Side-chain replacements in a minibinder for a Streptomyces protein

The target was a peptidoglycan binding-like domain-containing protein from Streptomyces.

Target sequence: MDPDGAGTLREGATGPEVTELQQRLLRIPDVYRDGATSGSYDPTLTAAVARFQLWYGIRGDETGVYGNDTRAALESRTAPVSG

Starting binder sequence: PSKEEKLKEERKEVIEQGREVFRLLLEAMGVSEEDKEKAEEVFDKMIEAVENDEEFEEAAKELKKIVKGSEELVSFAEFLKRRLKEIEEEVLAN

Predicted structure:
């Protein structure tokens, strides 16, 4: 259940959606180097999300919070390569 | 609002976000509270020096003395400096 709406994740969250976020961040250069795919949204992941947001100019979500704007940007940059 | 007011507000937002990222990086690195306070003061000096490369580099050297392995912190500060210059150009050019 997503208490803040579908896909909003923040420090303290756990589960497969966090693992997916971590996996996608590892595909972005210099944002989440040597990061874990633990499924736990810890301070390290919070900093990585915040760095991603600043790096790509995402301001629609709280810093360090994986909300709708951040998700859209991350998914567009890590979408499957197909044509 | 004037272009100067728009630039000031835009810079304020980016600087605030930058401070939050910097603090989150320090926390993730496990830096002591004493060193966090010193590093944040130096980071503010770096922000104030975005228009002067020599002053910026001097502050970056100071940061390296406070936090061992601080290359990621310095790299982030350099990125933020670039963002602030881009915003200035965007606001003044419109």
């Amino acid at each position: 259940m997503d208490p803040d709406g579908a896909g909003t994740l923040r420090e303290g969250a756990t589960g497969p959606e966090v693992t997916e976020l971590q996996q996608r961040l590892l595909r972005i250069p210099d944002v989440y180097r040597d990061g874990a795919t633990s499924g736990s949204y810890d301070p390290t992941l919070t900093a990585a999300v915040a760095r991603f947001q600043l790096w790509y100019g995402i301001r629609g979500d709280e810093t360090g919070v994986y909300g709708n704007d951040t998700r859209a940007a991350l998914e567009s940059r890590t979408a499957p390569v197909s044509g | 609002p004037s272009k100067e007011e728009k630039l000031k507000e835009e810079r304020k937002e980016v600087i605030e976000q930058g401070r939050e990222v910097f603090r989150l990086l320090l926390e993730a690195m496990g830096v002591s509270e004493e060193d966090k306070e010193k590093a944040e003061e130096v980071f503010d000096k770096m922000i104030e020096a975005v228009e002067n490369d020599e002053e910026f580099e001097e502050a970056a050297k100071e940061l390296k003395k406070i936090v061992k392995g601080s290359e990621e912190l310095v790299s982030f500060a350099e990125f933020l400096k670039r963002r602030l210059k881009e915003i200035e150009e965007e606001v003044l050019a419109n």

All structures and binding effects described here came from computation, and none was measured.

The first round made the replacement L24A in the binder's first helix, where Leu24 had rested against the target's Thr46 and Ala47. The design ranked worse than its parent, the starting binder. Ala24 made no lasting contact, probably because a methyl group is too short to reach the surface that leucine had covered.

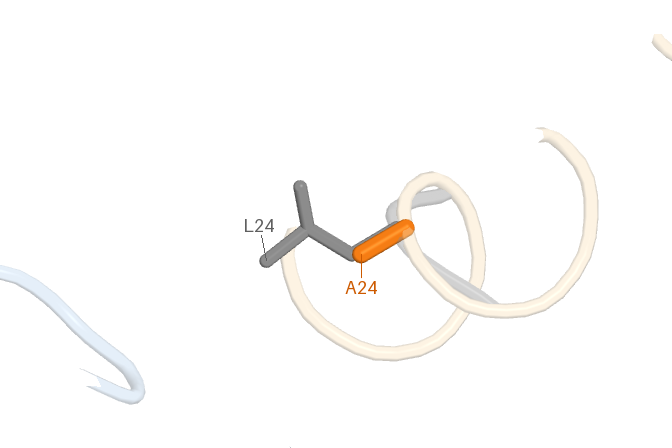
L24A, with the old binder laid onto the new pose, the old side chain gray and the new one orange; target residues are blue in close-ups, but none is near enough to appear here. Each close-up shows one of several predicted models, with close polar atoms joined by dashes; the text goes by what most predictions agree on, which may be fewer bonds.

Next came E10G/E20P/L25I, all in the first helix. Glu10 had formed a salt bridge with the target's Arg59, Glu20 had hydrogen-bonded to its Thr63, and Leu25 had touched its Ala47. The result ranked far worse, and the binder could not be placed reliably on the target. Glycine and proline both tend to destabilize helices, a plausible cause, although the three effects could not be separated.

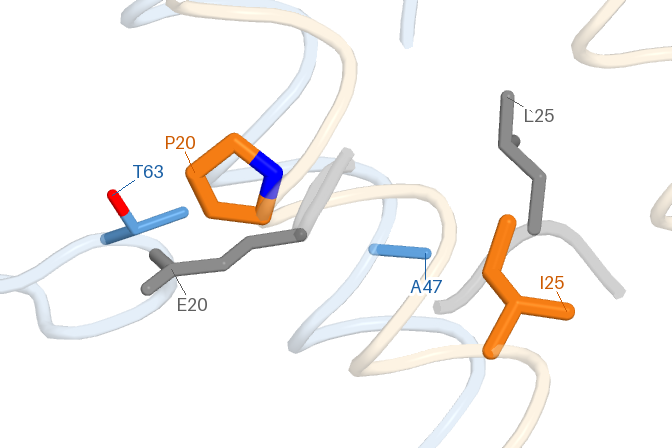
E20P and L25I, with the target's Ala47 and Thr63.

V21Q changed a valine nestled against Ala50, Arg51 and Leu54 on the target's helix. The modelled interaction became much weaker, leaving no trustworthy bound arrangement. Glutamine is longer and polar, and it probably fitted poorly into a snug, largely nonpolar site.

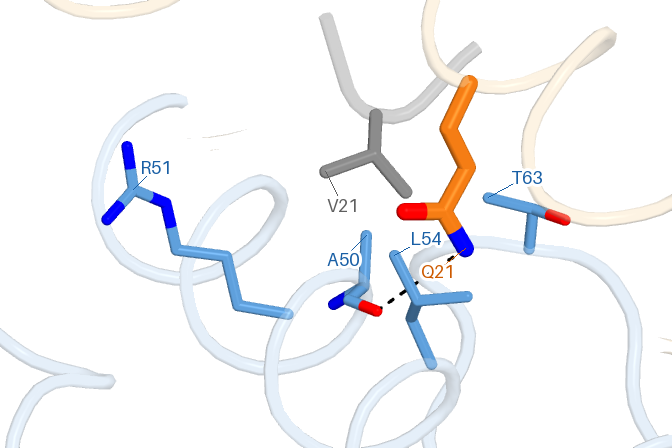
V21Q, with the target's Ala50, Arg51, Leu54 and Thr63.

In the binder's fourth helix, F76G removed a ring that had lain against the target's Leu54. The ranking was essentially unchanged. Gly76 only grazed the target's Arg51, but the binder's Leu24 gained contact with Thr63 and its Glu72 packed against Arg51, which may have offset the loss. The starting binder remained the parent.

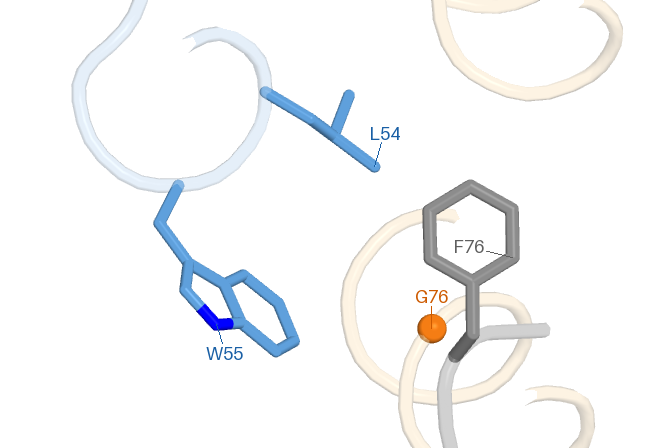
F76G, with the target's Leu54 and Trp55.

L25M replaced the first-helix leucine that touched the target's Ala47. This design ranked better and became the parent. Met25 brushed the target's Ala47 and Arg51, while the binder's Glu72 now lay near the target's Asp34, a like charge. Flexible methionine may have settled more easily here, but such light contacts do not really explain the gain.

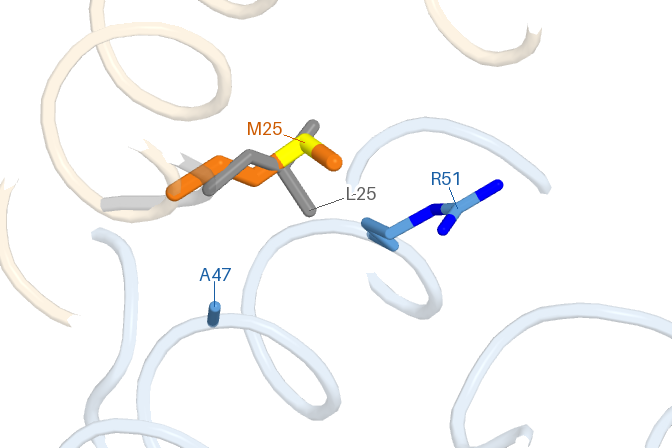
L25M, with the target's Ala47 and Arg51.

R83Y altered a fourth-helix arginine that, in the new parent, hydrogen-bonded to the backbone of the target's Trp55. The modelled interaction stayed about as strong, and the parent was retained. Tyr83 only skimmed the target's Leu54 and Arg59, while the binder's Glu72 traded its proximity to Asp34 for a salt bridge with Arg51. The hydrogen bond was apparently either dispensable or compensated for.

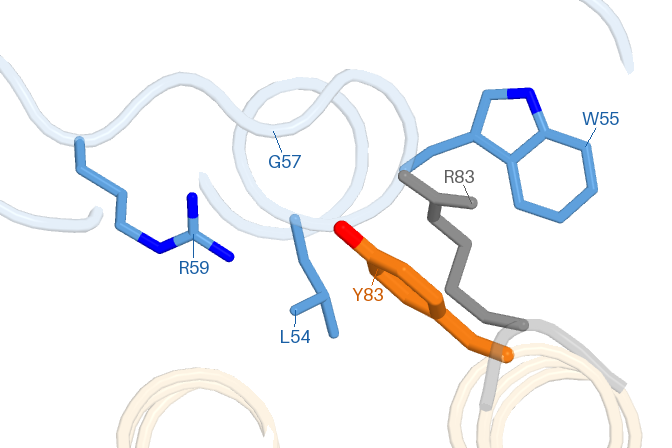
R83Y, with the target's Leu54, Trp55, Gly57 and Arg59.

The following round combined V14L/V21M/R83M. Val14 had lightly touched the target's Leu54 and Arg59, Val21 had sat against its Ala50, Arg51 and Leu54, and Arg83 had bonded to its Trp55 backbone. The combination ranked far worse and yielded no dependable model of the complex. Crowding at position 21 would agree with the V21Q result, though the other two replacements may have contributed.

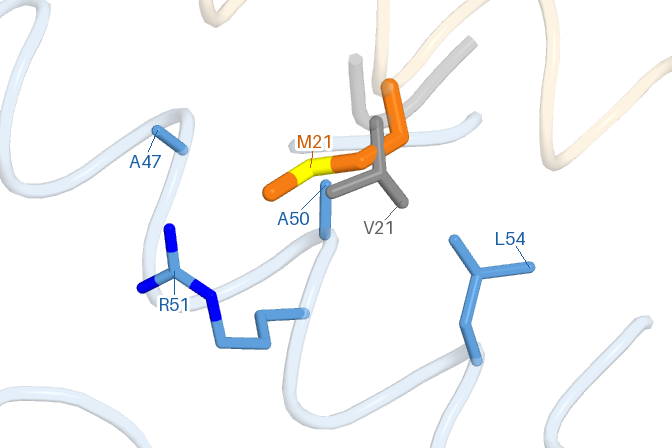
V21M, with the target's Ala47, Ala50, Arg51 and Leu54.

E10D/L24M/E72R involved both contacting helices. Glu10 had paired with the target's Arg59, Leu24 had covered its Thr46 and Ala47, and Glu72 had been close to its Asp34. The modelled interaction got much weaker. The shorter Asp10 lost its partner, and Met24 kept only Thr46. Arg72 formed a salt bridge with Asp34 but also approached the target's positive Arg51, and the binder's Gln17 lost its hydrogen bond to the target's Ile58 backbone. These costs probably outweighed the one new charge pair.

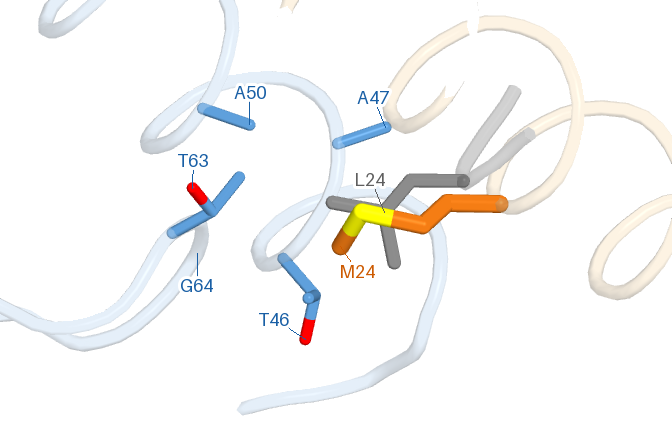
L24M, with the target's Thr46, Ala47, Ala50, Thr63 and Gly64.

F79E put a charge in place of a fourth-helix ring that had packed against the target's Leu54 and Trp55. The modelled interaction got stronger, and the replacement joined L25M in the parent. Glu79 still touched Trp55 and formed a salt bridge with the target's Arg51, despite lying near its negative Asp30. The binder's Glu72 left Asp34 to pair with Arg51 too, and its Phe76 and Leu80 packed against Trp55, although Glu10 lost its bridge to Arg59. The likely benefit was charge pairing at Arg51, with neighboring side chains helping to cover the tryptophan.

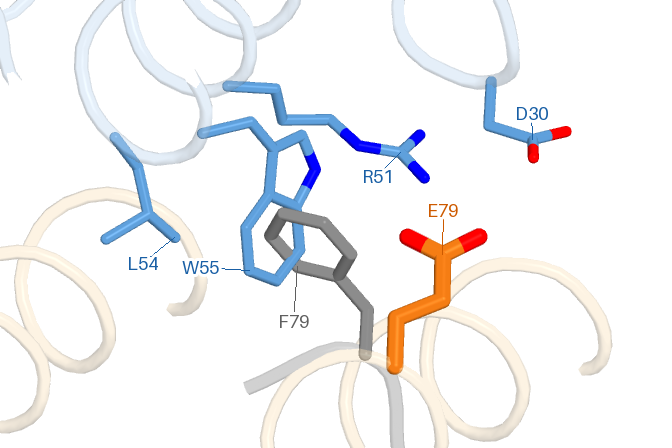
F79E, with the target's Asp30, Arg51, Leu54 and Trp55.

Then came E13K/L26M/S75I. In the first helix, Glu13 had packed against the target's Arg59 and formed a salt bridge with it, whereas Leu26 and the fourth helix's Ser75 had no persistent target contacts. The design ranked better, so all three were carried forward. Lys13 still lay along Arg59, now as a like charge, and Met26 and Ile75 stayed clear of the target. The binder's Glu10 regained its bridge to Arg59, and its Arg83 again bonded to the Trp55 backbone. Those restored contacts may have helped, but no single replacement could be credited.

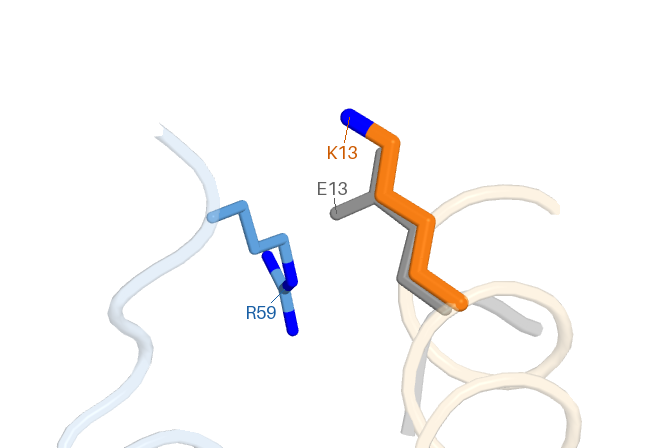
E13K, with the target's Arg59.

A28R lengthened a first-helix residue that had touched the target's Pro43. It ranked far worse than the parent. Arg28 still reached Pro43, but the binder's Met25 and Glu72 both lost hold of the target's Arg51, and Lys13 was no longer near Arg59. The bulky, charged side chain probably nudged the binder out of position.

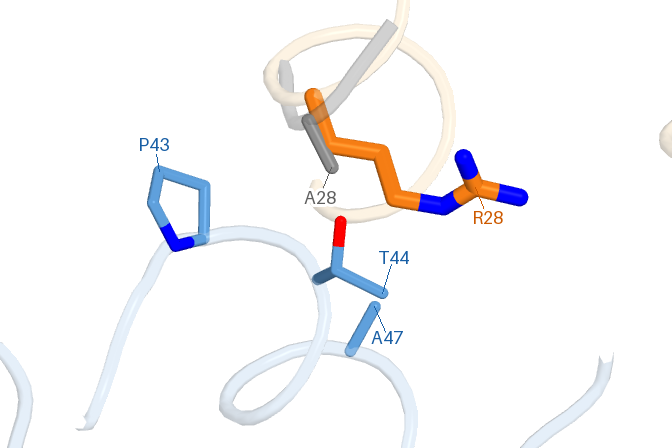
A28R, with the target's Pro43, Thr44 and Ala47.

E55K reversed a charge in the binder's third helix, where Glu55 had no regular contact with the target. The ranking hardly moved, and the parent stood. Lys55 made no contact either, as might be expected away from the interface.

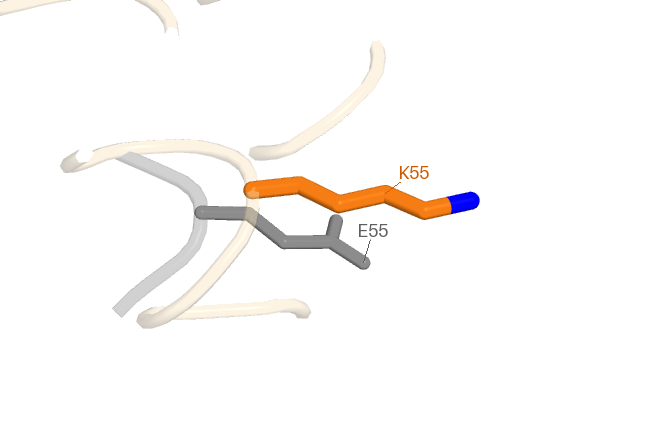
E55K, with no target residue near enough to be drawn.

E48K made the same reversal in the binder's second helix, at a glutamate that was also clear of the target. The modelled interaction got weaker. Lys48 touched nothing on the target, so contacts offer no explanation, though a disturbed charge balance within the binder is possible.

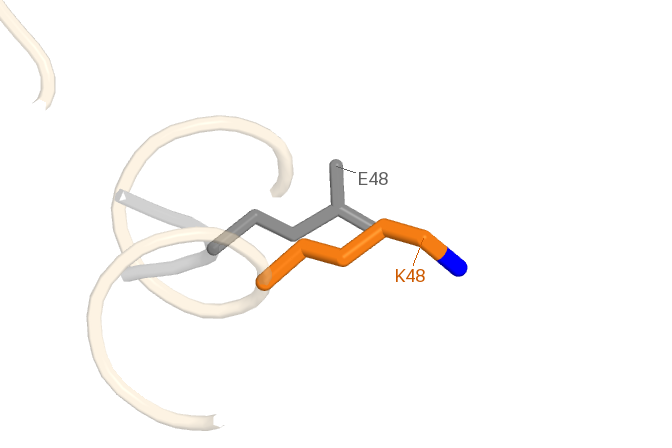
E48K, with no target residue within drawing range.

E51D shortened a glutamate in a binder loop that had no stable contact with the target. This design ranked far worse. Asp51 also stayed off the target, yet the binder's Gln17 lost a hydrogen bond to the target's Arg59, and Leu80 came away from its Trp55. The loop might have influenced how the helices sat, but the size of the effect was unexplained.

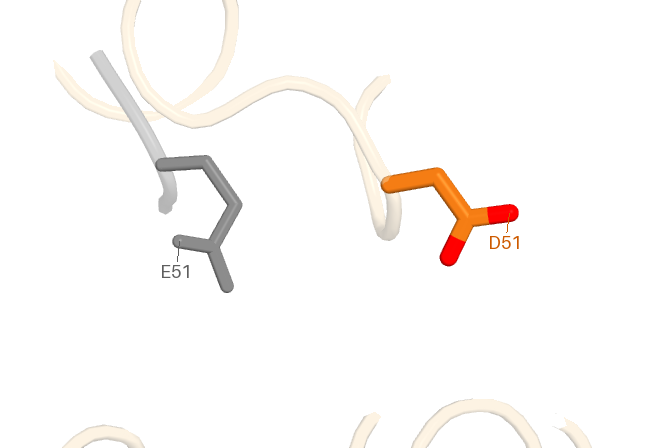
E51D, with the old binder laid onto the new pose and no target residue close enough to show.

L80F enlarged the fourth-helix leucine that had leaned on the target's Trp55. The modelled interaction weakened. Phe80 met the target's Leu54 instead, and the binder's Lys13 was no longer close to Arg59. The rigid ring probably could not reproduce leucine's fit against the tryptophan.

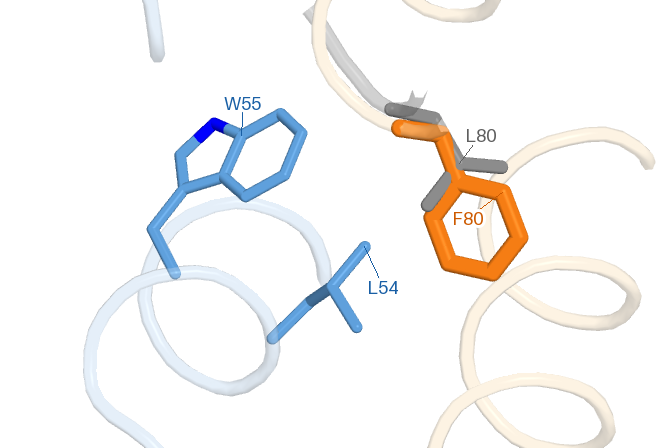
L80F, with the target's Leu54 and Trp55.

M25Y revisited the first-helix methionine, which by then packed against the target's Arg51. The variant ranked worse and was set aside. Tyr25 touched the target's Ala47 and Arg51 and hydrogen-bonded to the latter, while the binder's Gln17 gained packing with Arg59. The added contacts do not account for the decline, although a ring may have been harder to accommodate than a flexible chain.

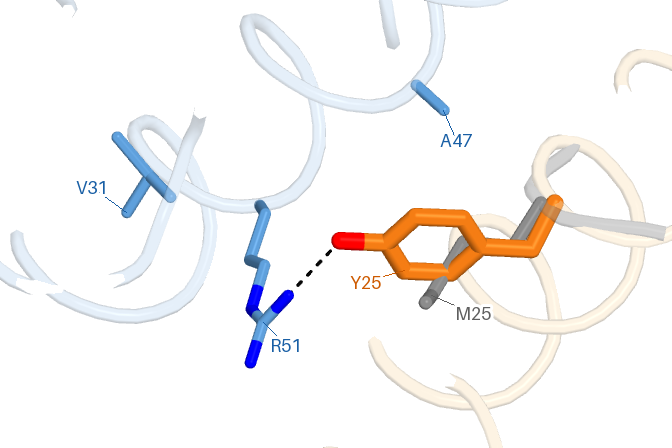
M25Y, with the target's Val31, Ala47 and Arg51.

The best design overall carried E13K/L25M/L26M/S75I/F79E. It ranked far better than the starting binder, and its interface was predicted with confidence.

Final binder sequence: PSKEEKLKEERKKVIEQGREVFRLMMEAMGVSEEDKEKAEEVFDKMIEAVENDEEFEEAAKELKKIVKGSEELVIFAEELKRRLKEIEEEVLAN

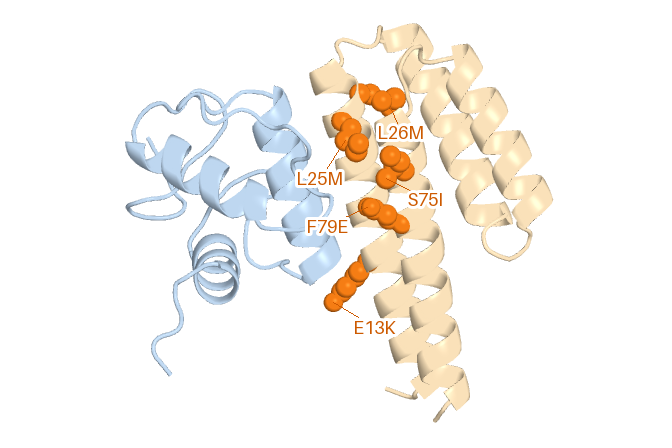
The whole final complex, with the target pale blue, the binder pale orange and side chains that differ from the start as orange spheres.

For this target, the predictions favor a nonpolar stripe along the binder's first helix: compact Val21 against the target's Ala50, Arg51 and Leu54, Leu24 over Thr46 and Ala47, flexible Met25 beside Arg51, and small Ala28 at Pro43. Polar partners complete that helix, with Glu10 pairing with the target's Arg59, Gln17 bonding to Arg59 and the Ile58 backbone, and Glu20 bonding to Thr63, although none of these was tested alone.

On the fourth helix, the predictions favor acidic side chains at positions 72 and 79 around the target's Arg51, and leucine at 80 against its Trp55. Phe76 and Arg83 also touch Trp55 in the final design, but each tolerated a replacement in an earlier parent.

The predictions argue against longer side chains at binder positions 21 and 28, alanine at 24, rings at 25 and 80, and probably helix-breaking residues in the first helix. They also favor keeping the binder's Glu48 and Glu51, which mattered even without touching the target.